# Fitting an antibody Fv to the helix and strand face of a bacterial GTP-binding protein

## The starting design and how it sits

The target is a GTP-binding protein from Gammaproteobacteria, and the sequence used may be a single domain of it. The binder is an antibody Fv, one VH and one VL domain. All structures and binding effects described here are inferred by computation; none has been observed in an experiment. Residues are numbered sequentially along each chain as shown, not by an antibody scheme.

Target: MAKIPREYLQKRECLGGLVVLMDIRHPLKDLDQQMIEWAVSADLPVMLLLTKADKLSQSARSKQVKMVREAILPFQGDIQVEAFSAQNKIGIDKLAAKLDSWFAPLFV

Starting design: VH: EVQLQESGPGLVKPSETLSLTCTVSGDSITRYTLNWIRQPPGRALEWMGYISLSGRTSYSLSLRSRITISRDTSKNQYSLRLSSVTAADTAMYYCALVNPPSFAMDYWGQGTTVTVSS VL: DIVLTQSPSSLSASVGDRVTITCRASESDSDSILDFLHWFQQKPGKAPKLLIYLADKLESGVPSRFSGSGSGTDFTLTISSLQPEDFATYYCQQYNSPPYTFGQGTKLEIK

This is the structural model for those sequences.
Amino acid sequence: MAKIPREYLQKRECLGGLVVLMDIRHPLKDLDQQMIEWAVSADLPVMLLLTKADKLSQSARSKQVKMVREAILPFQGDIQVEAFSAQNKIGIDKLAAKLDSWFAPLFV
Amino acid sequence: EVQLQESGPGLVKPSETLSLTCTVSGDSITRYTLNWIRQPPGRALEWMGYISLSGRTSYSLSLRSRITISRDTSKNQYSLRLSSVTAADTAMYYCALVNPPSFAMDYWGQGTTVTVSS
Amino acid sequence: DIVLTQSPSSLSASVGDRVTITCRASESDSDSILDFLHWFQQKPGKAPKLLIYLADKLESGVPSRFSGSGSGTDFTLTISSLQPEDFATYYCQQYNSPPYTFGQGTKLEIK
């Protein structure tokens, strides 16, 4: 993941949004919440992907999604919550790649 | 050029409350999460807690019953209060800003020494 | 609480040596990666200085002889050719889950 240089702390970013991956069984850890707060303060739309949804029954999956949707309301901002099954392609490496893309100069 | 400076009394009596201020210059504190870190003489760094950019707090379990971290956005300052101090609370106290999204502590104050002694 | 154990607790080395310091976390989430691991250098009487962030990324202005590696529970800081100014205490810190703990430190002395 890229680190934001000191000179960018006040700048509007040119990023399209933030995707935060969290295990559906342990959502909204403290660091997840700090990440969401940062993204909302930067006017980024946020997508929360609740990964490893295949580890839960459909009923348990729906309960977790509802709990997260209710828990994020105090952050305000533009936040979407989706369950994600069987797609471990969006793991830590994909999160790191998305964070790096936000601090890269340009995409052509 | 964000700069941090800790201040407060260098000597505190046992059972009293330790109060420190971290003054930030060069930017508004509403953009940062601030952590308090202490270091007893000759010992390792100990994370004490943080206050997030939205004002949420989180504290280490060992200090949770005695610690309060707060901020005053009009003064661009953070505060630390630690009640019922003992000699074990003698340490250098630092404030440090967390830099999202890496969440590394890349801005530190110089530190201020607090001695708890009769 | 995640306990970070650094090894060794102290060492002496000569200028030019390759030095390796390890940091081991007491636990990790079974399905998450503990790559929010940072390394700091602290000289006597000074605040800690960030060297490496996110396990393996070099902080701006830090000499390239410093490098980090690892993920999950086992992390390494390497100094490829020790210089006299590298005499210091080194700390790892995790920022994965509170409390955001530091290792006990590794004191590096130069022979």

In the starting model, both chains sit over a target helix running through Asp30, Leu31, Gln34, Met35, Glu37 and Trp38. VH CDR2 covers its acidic side: Tyr50 and Arg56 reach Asp30, while Ser52, Leu53, Ser54 and Arg56 meet Glu37. VH CDR3 lays Pro100 and Pro101 against Trp38, and Phe103 against Leu31, Gln34 and Met35. From VL, Phe36 rests on Leu31 and Met35, Tyr95 and Tyr100 hydrogen-bond to the helix, and Pro98 touches Asp30.

## The VH CDR3 tip and the VL CDR3 anchor

The first candidate carries p.Pro100Phe in VH CDR3. It is expected to bind about as well as the starting design, which remains the reference. Pro100 lies against the target's Trp38, and Phe100 does the same in a slightly shifted pose. One nonpolar contact replaces another, so the larger aromatic ring probably adds little.

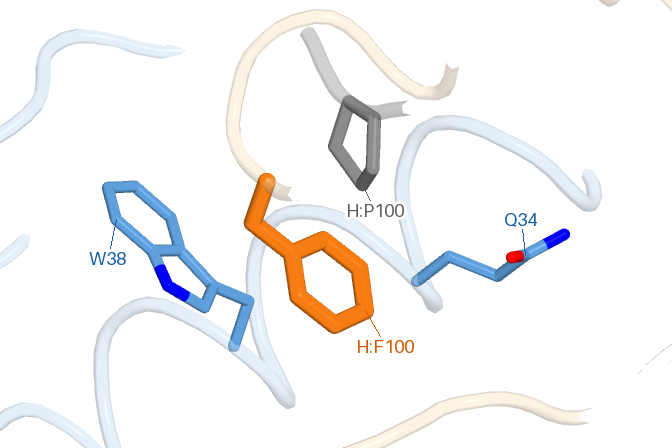
VH p.Pro100Phe near target residues Gln34 and Trp38, with the old side chain in gray, the new one in orange and the target in blue. Each close-up shows one of several predicted models, with close polar atoms joined by dashes; some don't hold up in repeat predictions, and the text doesn't count them.

The next candidate makes p.Pro100Gly at the same VH position. It is expected to be a stronger binder than the starting design, so Gly100 is carried forward. The proline's packing on the target's Trp38 gives way to a hydrogen bond from the glycine's backbone to that same residue, and the pose shifts. A likely reason is size: with no side chain in the way, the backbone can come close to Trp38.

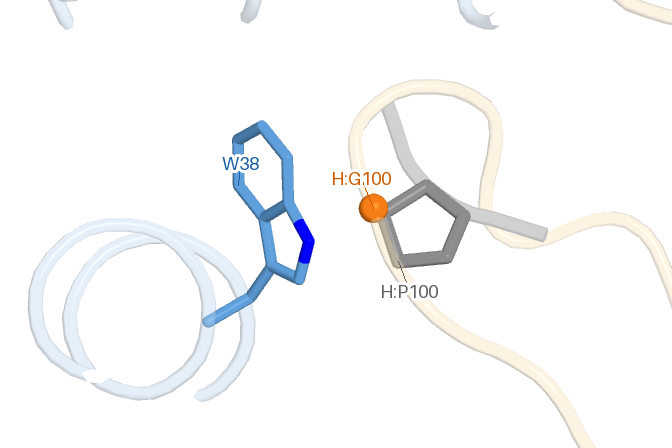
VH p.Pro100Gly beside target residue Trp38.

On that background, a candidate tests p.Tyr100Arg in VL CDR3. It is expected to be a far weaker binder than the best design so far, and is dropped. Tyr100 hydrogen-bonds to the target's Asp30 and Gln34; Arg100 holds no steady contact with the target. VL Tyr95 gains a hydrogen bond to Asp30, but VH Arg56 loses its packing on Glu37 and VH Gly100 its backbone bond to Trp38. Arginine's positive charge might seem suited to Asp30, yet in the model it does not stand in for the tyrosine's polar contacts.

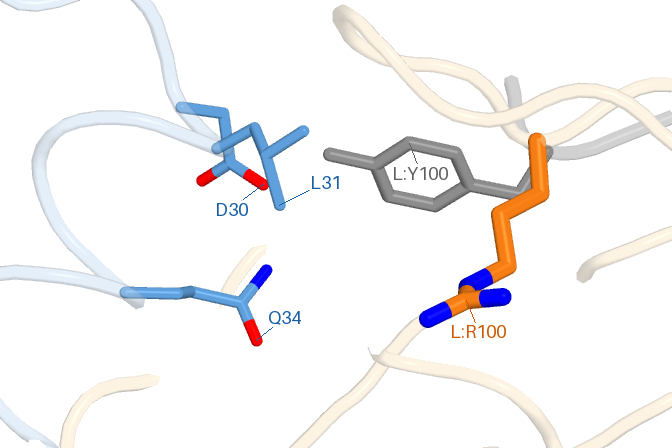
VL p.Tyr100Arg near target residues Asp30, Leu31 and Gln34.

Back in VH CDR3, a candidate carries p.Ser102Ile. It is expected to bind about as well as the best design so far, which stays unchanged. Ser102 only grazes the target's Arg6, and Ile102 only grazes Ile4 after a shift in pose. A larger nonpolar side chain probably has little to offer where contact is this marginal.

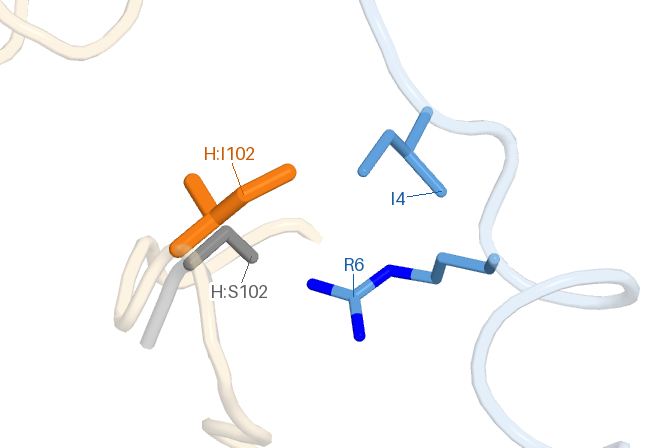
VH p.Ser102Ile near target residues Ile4 and Arg6.

## The VL CDR3 edge and VH CDR2

The next substitution is p.Asn96Met in VL CDR3. This candidate is expected to be a stronger binder than the best design so far, and Met96 joins Gly100 in the design carried forward. Position 96 has only a slight contact with the target's Leu31, before and after. The visible changes lie elsewhere, as the pose shifts: VH Pro101 now reaches Leu106, VL Ile33 reaches Phe107 and VL Leu34 reaches Val108. Nonpolar methionine may suit the surroundings of Leu31 better than polar asparagine, but the direct contact alone does not explain the gain.

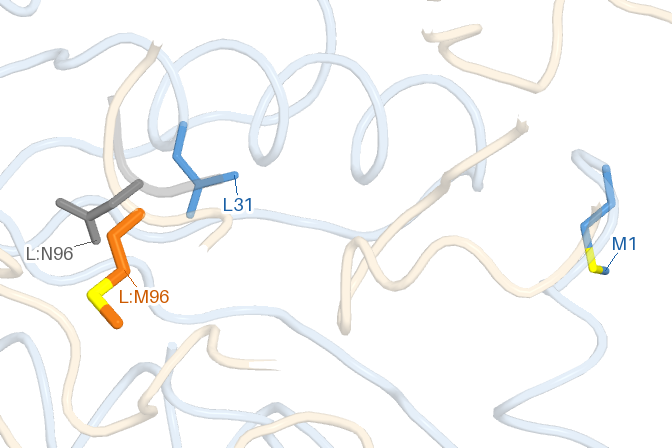
VL p.Asn96Met near target residues Met1 and Leu31.

In VH CDR2, a candidate carries p.Ser54Phe. It is expected to be on a par with the best design so far, and is not adopted. Ser54 hydrogen-bonds to the target's Glu37. Phe54 keeps a hydrogen bond there through its backbone and packs on Glu37, Val40 and Phe75. Nearby, VH Leu53 gains a backbone hydrogen bond to Glu37 but loses Ser41, and VH Asn99 gains a hydrogen bond to Trp38. The new nonpolar contact is probably offset by the loss of a small polar group facing an acidic residue.

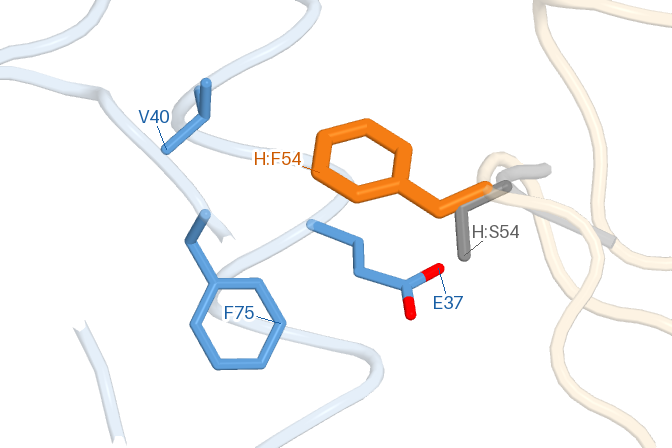
VH p.Ser54Phe near target residues Glu37, Val40 and Phe75.

The VL substitution p.Tyr100Arg then returns, now alongside Met96. Again the candidate is expected to be a far weaker binder than the best design so far, and Tyr100 stays. This time the model does not place the complex reliably, so the arginine's contacts cannot be read. What can be said is that the tyrosine's hydrogen bonds to the target's Asp30 and Gln34 are no longer dependably present, and that the change in VL CDR3 at position 96 does not make arginine acceptable.

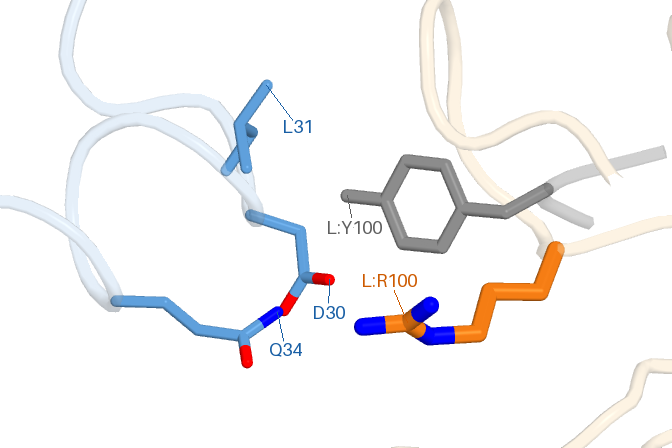
VL p.Tyr100Arg, in the background containing Met96, near target residues Asp30, Leu31 and Gln34.

## The VH CDR3 proline and the surrounding loops

A candidate now carries p.Pro101Phe in VH CDR3. It is expected to be a far weaker binder than the best design so far, so Pro101 is kept. The proline packs on the target's Tyr8, Trp38 and Leu106; phenylalanine keeps the first two and loses Leu106. The pose shifts, and three other contacts vanish: VH Leu53 with Ser41, the Gly100 backbone bond to Trp38, and VL Ile33 with Phe107. The larger ring is probably too bulky for this spot.

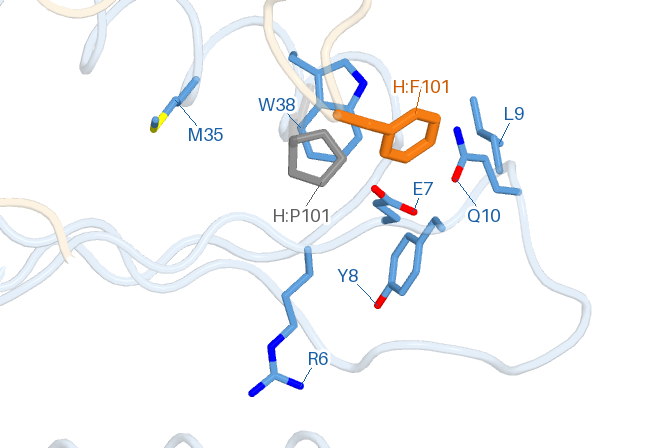
VH p.Pro101Phe near target residues Tyr8, Trp38, Met35 and their neighbors.

In VL CDR1, the substitution is p.Ile33Val. The candidate is expected to be roughly equal to the best design so far, which is retained. Ile33 packs on the target's Leu21 and Phe107; Val33 keeps Phe107 and exchanges Leu21 for Val108. Both side chains are nonpolar and close in size, which probably explains the small effect.

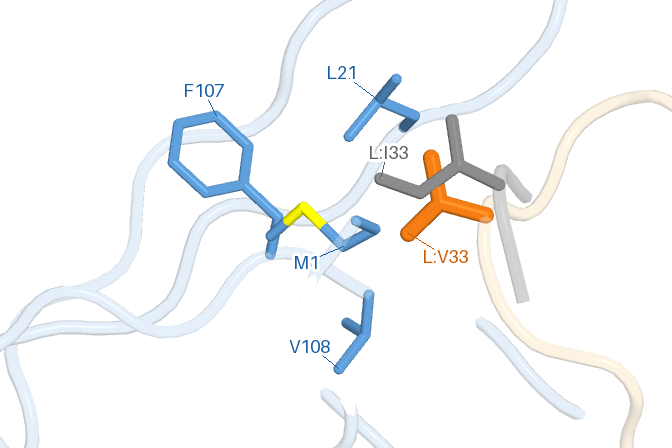
VL p.Ile33Val near target residues Met1, Leu21, Phe107 and Val108.

VH CDR1 is next, with p.Arg31Leu. No real change in binding is expected relative to the best design so far, and Arg31 remains. Arginine and leucine both pack on the target's Lys3, and VH Asn99 gains a hydrogen bond to Trp38. Because arginine and Lys3 are both positively charged, removing the arginine's charge probably costs little.

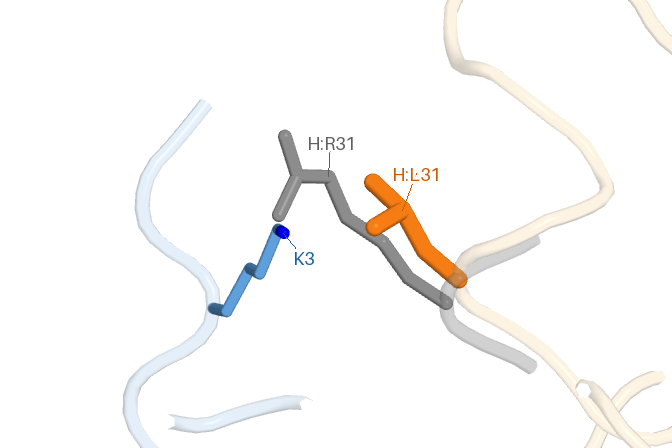
VH p.Arg31Leu beside target residue Lys3.

Position 101 of VH comes up again with p.Pro101Val. This candidate is expected to be a far weaker binder than the best design so far, and is set aside. Valine holds on to the target's Trp38 but loses Tyr8 and Leu106. The pose shifts, and the Leu53 contact with Ser41 and the Gly100 backbone bond to Trp38 go too. Valine is nonpolar and similar in size to proline, so those properties alone seem not to be enough here.

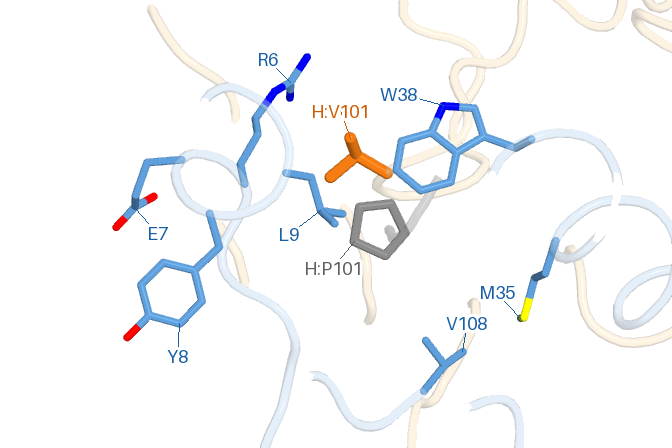
VH p.Pro101Val near target residues Tyr8, Trp38, Val108 and their neighbors.

In VL CDR2, a candidate carries p.Lys57Arg. It is expected to match the best design so far without improving on it, so Lys57 stays. The lysine has no steady contact with the target. The arginine packs on the target's Arg6 and hydrogen-bonds to its backbone, but this brings two positive charges close together. Their repulsion probably cancels much of what the new contacts offer.

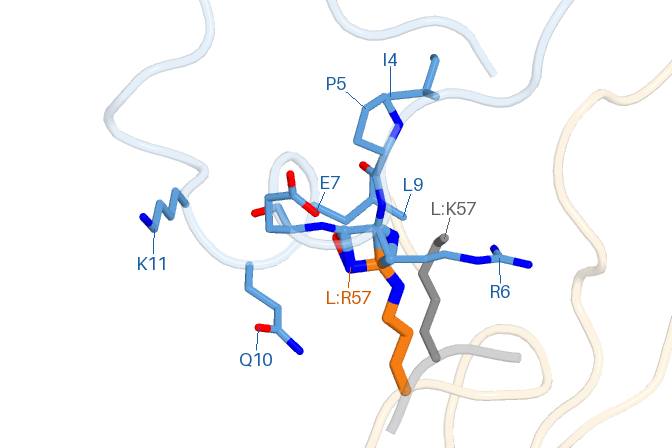
VL p.Lys57Arg near target residue Arg6 and its neighbors from Ile4 to Lys11.

## Both CDR3 loops revisited

VL position 100 is tested with the other long basic residue, p.Tyr100Lys. The candidate is expected to be a far weaker binder than the best design so far, and Tyr100 is kept. Lysine, like arginine, shows no steady contact where tyrosine hydrogen-bonds to the target's Asp30 and Gln34. The pose shifts and VH Pro101 loses Leu106. A positive charge near Asp30 again seems a poor substitute for the tyrosine.

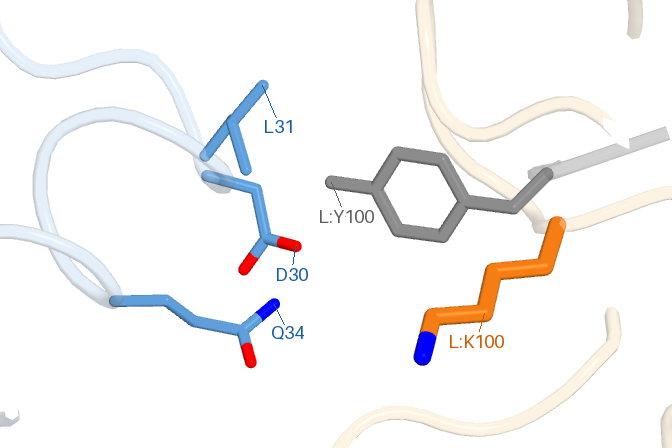
VL p.Tyr100Lys near target residues Asp30, Leu31 and Gln34.

In VH CDR3, a candidate carries p.Pro101Gly. It is expected to be a far weaker binder than the best design so far, and is not carried forward. Glycine has only slight contact with the target's Leu9 and Trp38, in place of the packing on Tyr8, Trp38 and Leu106. Also lost, as the pose shifts, are Leu53 with Ser41, the Gly100 backbone bond to Trp38 and VL Ile33 with Phe107. With no side chain, glycine probably leaves this nonpolar contact unfilled.

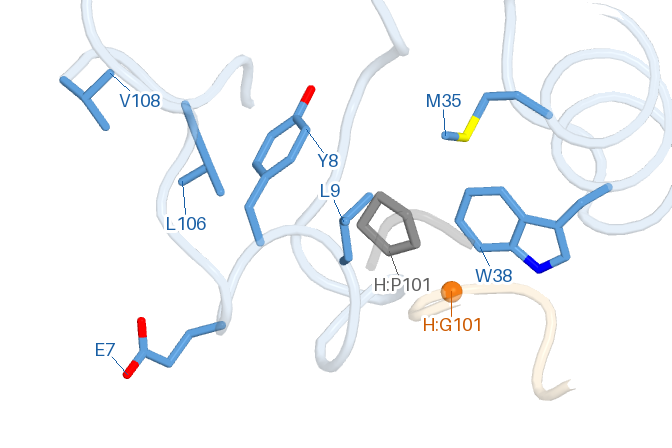
VH p.Pro101Gly near target residues Tyr8, Trp38, Leu106 and their neighbors.

The last candidate makes p.Met96Tyr in VL CDR3. It is expected to be a weaker binder than the best design so far, so Met96 remains. The slight contact with the target's Leu31 is unchanged, while VL Ile33 loses Phe107. Tyrosine's polar hydroxyl may suit this spot less well than an entirely nonpolar side chain, though the contacts explain the drop only in part.

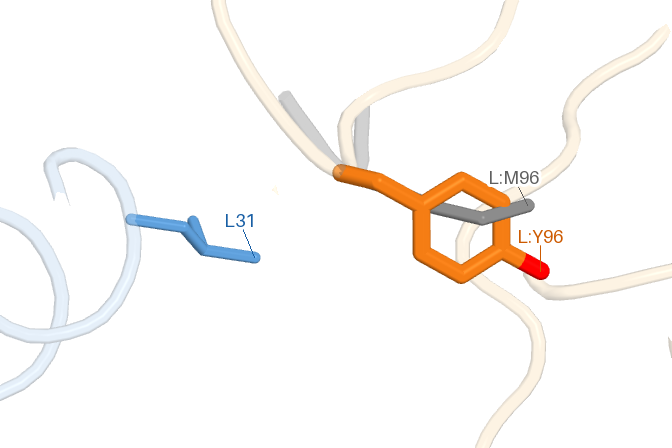
VL p.Met96Tyr beside target residue Leu31.

## What this target wants from a binder

The overall best design is the starting Fv with two substitutions, VH p.Pro100Gly and VL p.Asn96Met. It is expected to be a far stronger binder than the starting design, and its interface is modelled with confidence.

Final design: VH: EVQLQESGPGLVKPSETLSLTCTVSGDSITRYTLNWIRQPPGRALEWMGYISLSGRTSYSLSLRSRITISRDTSKNQYSLRLSSVTAADTAMYYCALVNGPSFAMDYWGQGTTVTVSS VL: DIVLTQSPSSLSASVGDRVTITCRASESDSDSILDFLHWFQQKPGKAPKLLIYLADKLESGVPSRFSGSGSGTDFTLTISSLQPEDFATYYCQQYMSPPYTFGQGTKLEIK

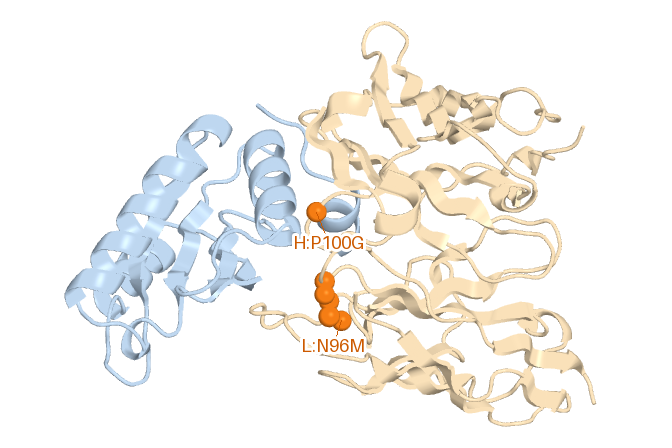
The whole final complex, with the target in pale blue, the binder in pale orange and the side chains that differ from the starting design as orange spheres.

The predictions favor a binder that holds the helix from Asp30 to Trp38 and also reaches the strand residues Leu106, Phe107 and Val108. Two positions tolerate the least. VH 101 favors proline against Tyr8, Trp38 and Leu106: phenylalanine, valine and glycine are all expected to cost a great deal. VL 100 favors tyrosine, hydrogen-bonded to Asp30 and Gln34; avoid arginine and lysine there, despite the nearby acidic residue.

At VH 100, glycine is favored over proline and phenylalanine, probably because its backbone can meet Trp38. At VL 96, methionine is favored over asparagine and tyrosine, although its own contact is slight and the reason remains uncertain.

Other positions look more forgiving. VL 33 accepts isoleucine or valine against Phe107, VH 31 accepts arginine or leucine beside Lys3, and VH 54 accepts serine or phenylalanine near Glu37. VH 102 and VL 57 offer little to gain from the changes tried, and new positive charge beside Arg6 is best avoided.

The final model also relies on contacts that no substitution tests. VH Tyr50, Ser52 and Arg56 engage the acidic residues Asp30 and Glu37, VH Phe103 and VL Phe36 cover Leu31 and Met35, and acidic residues in the two CDR1 loops pair with Lys3 and Lys29. Their chemistry fits the target, so they are sensible to keep, but their importance is inferred from the model alone.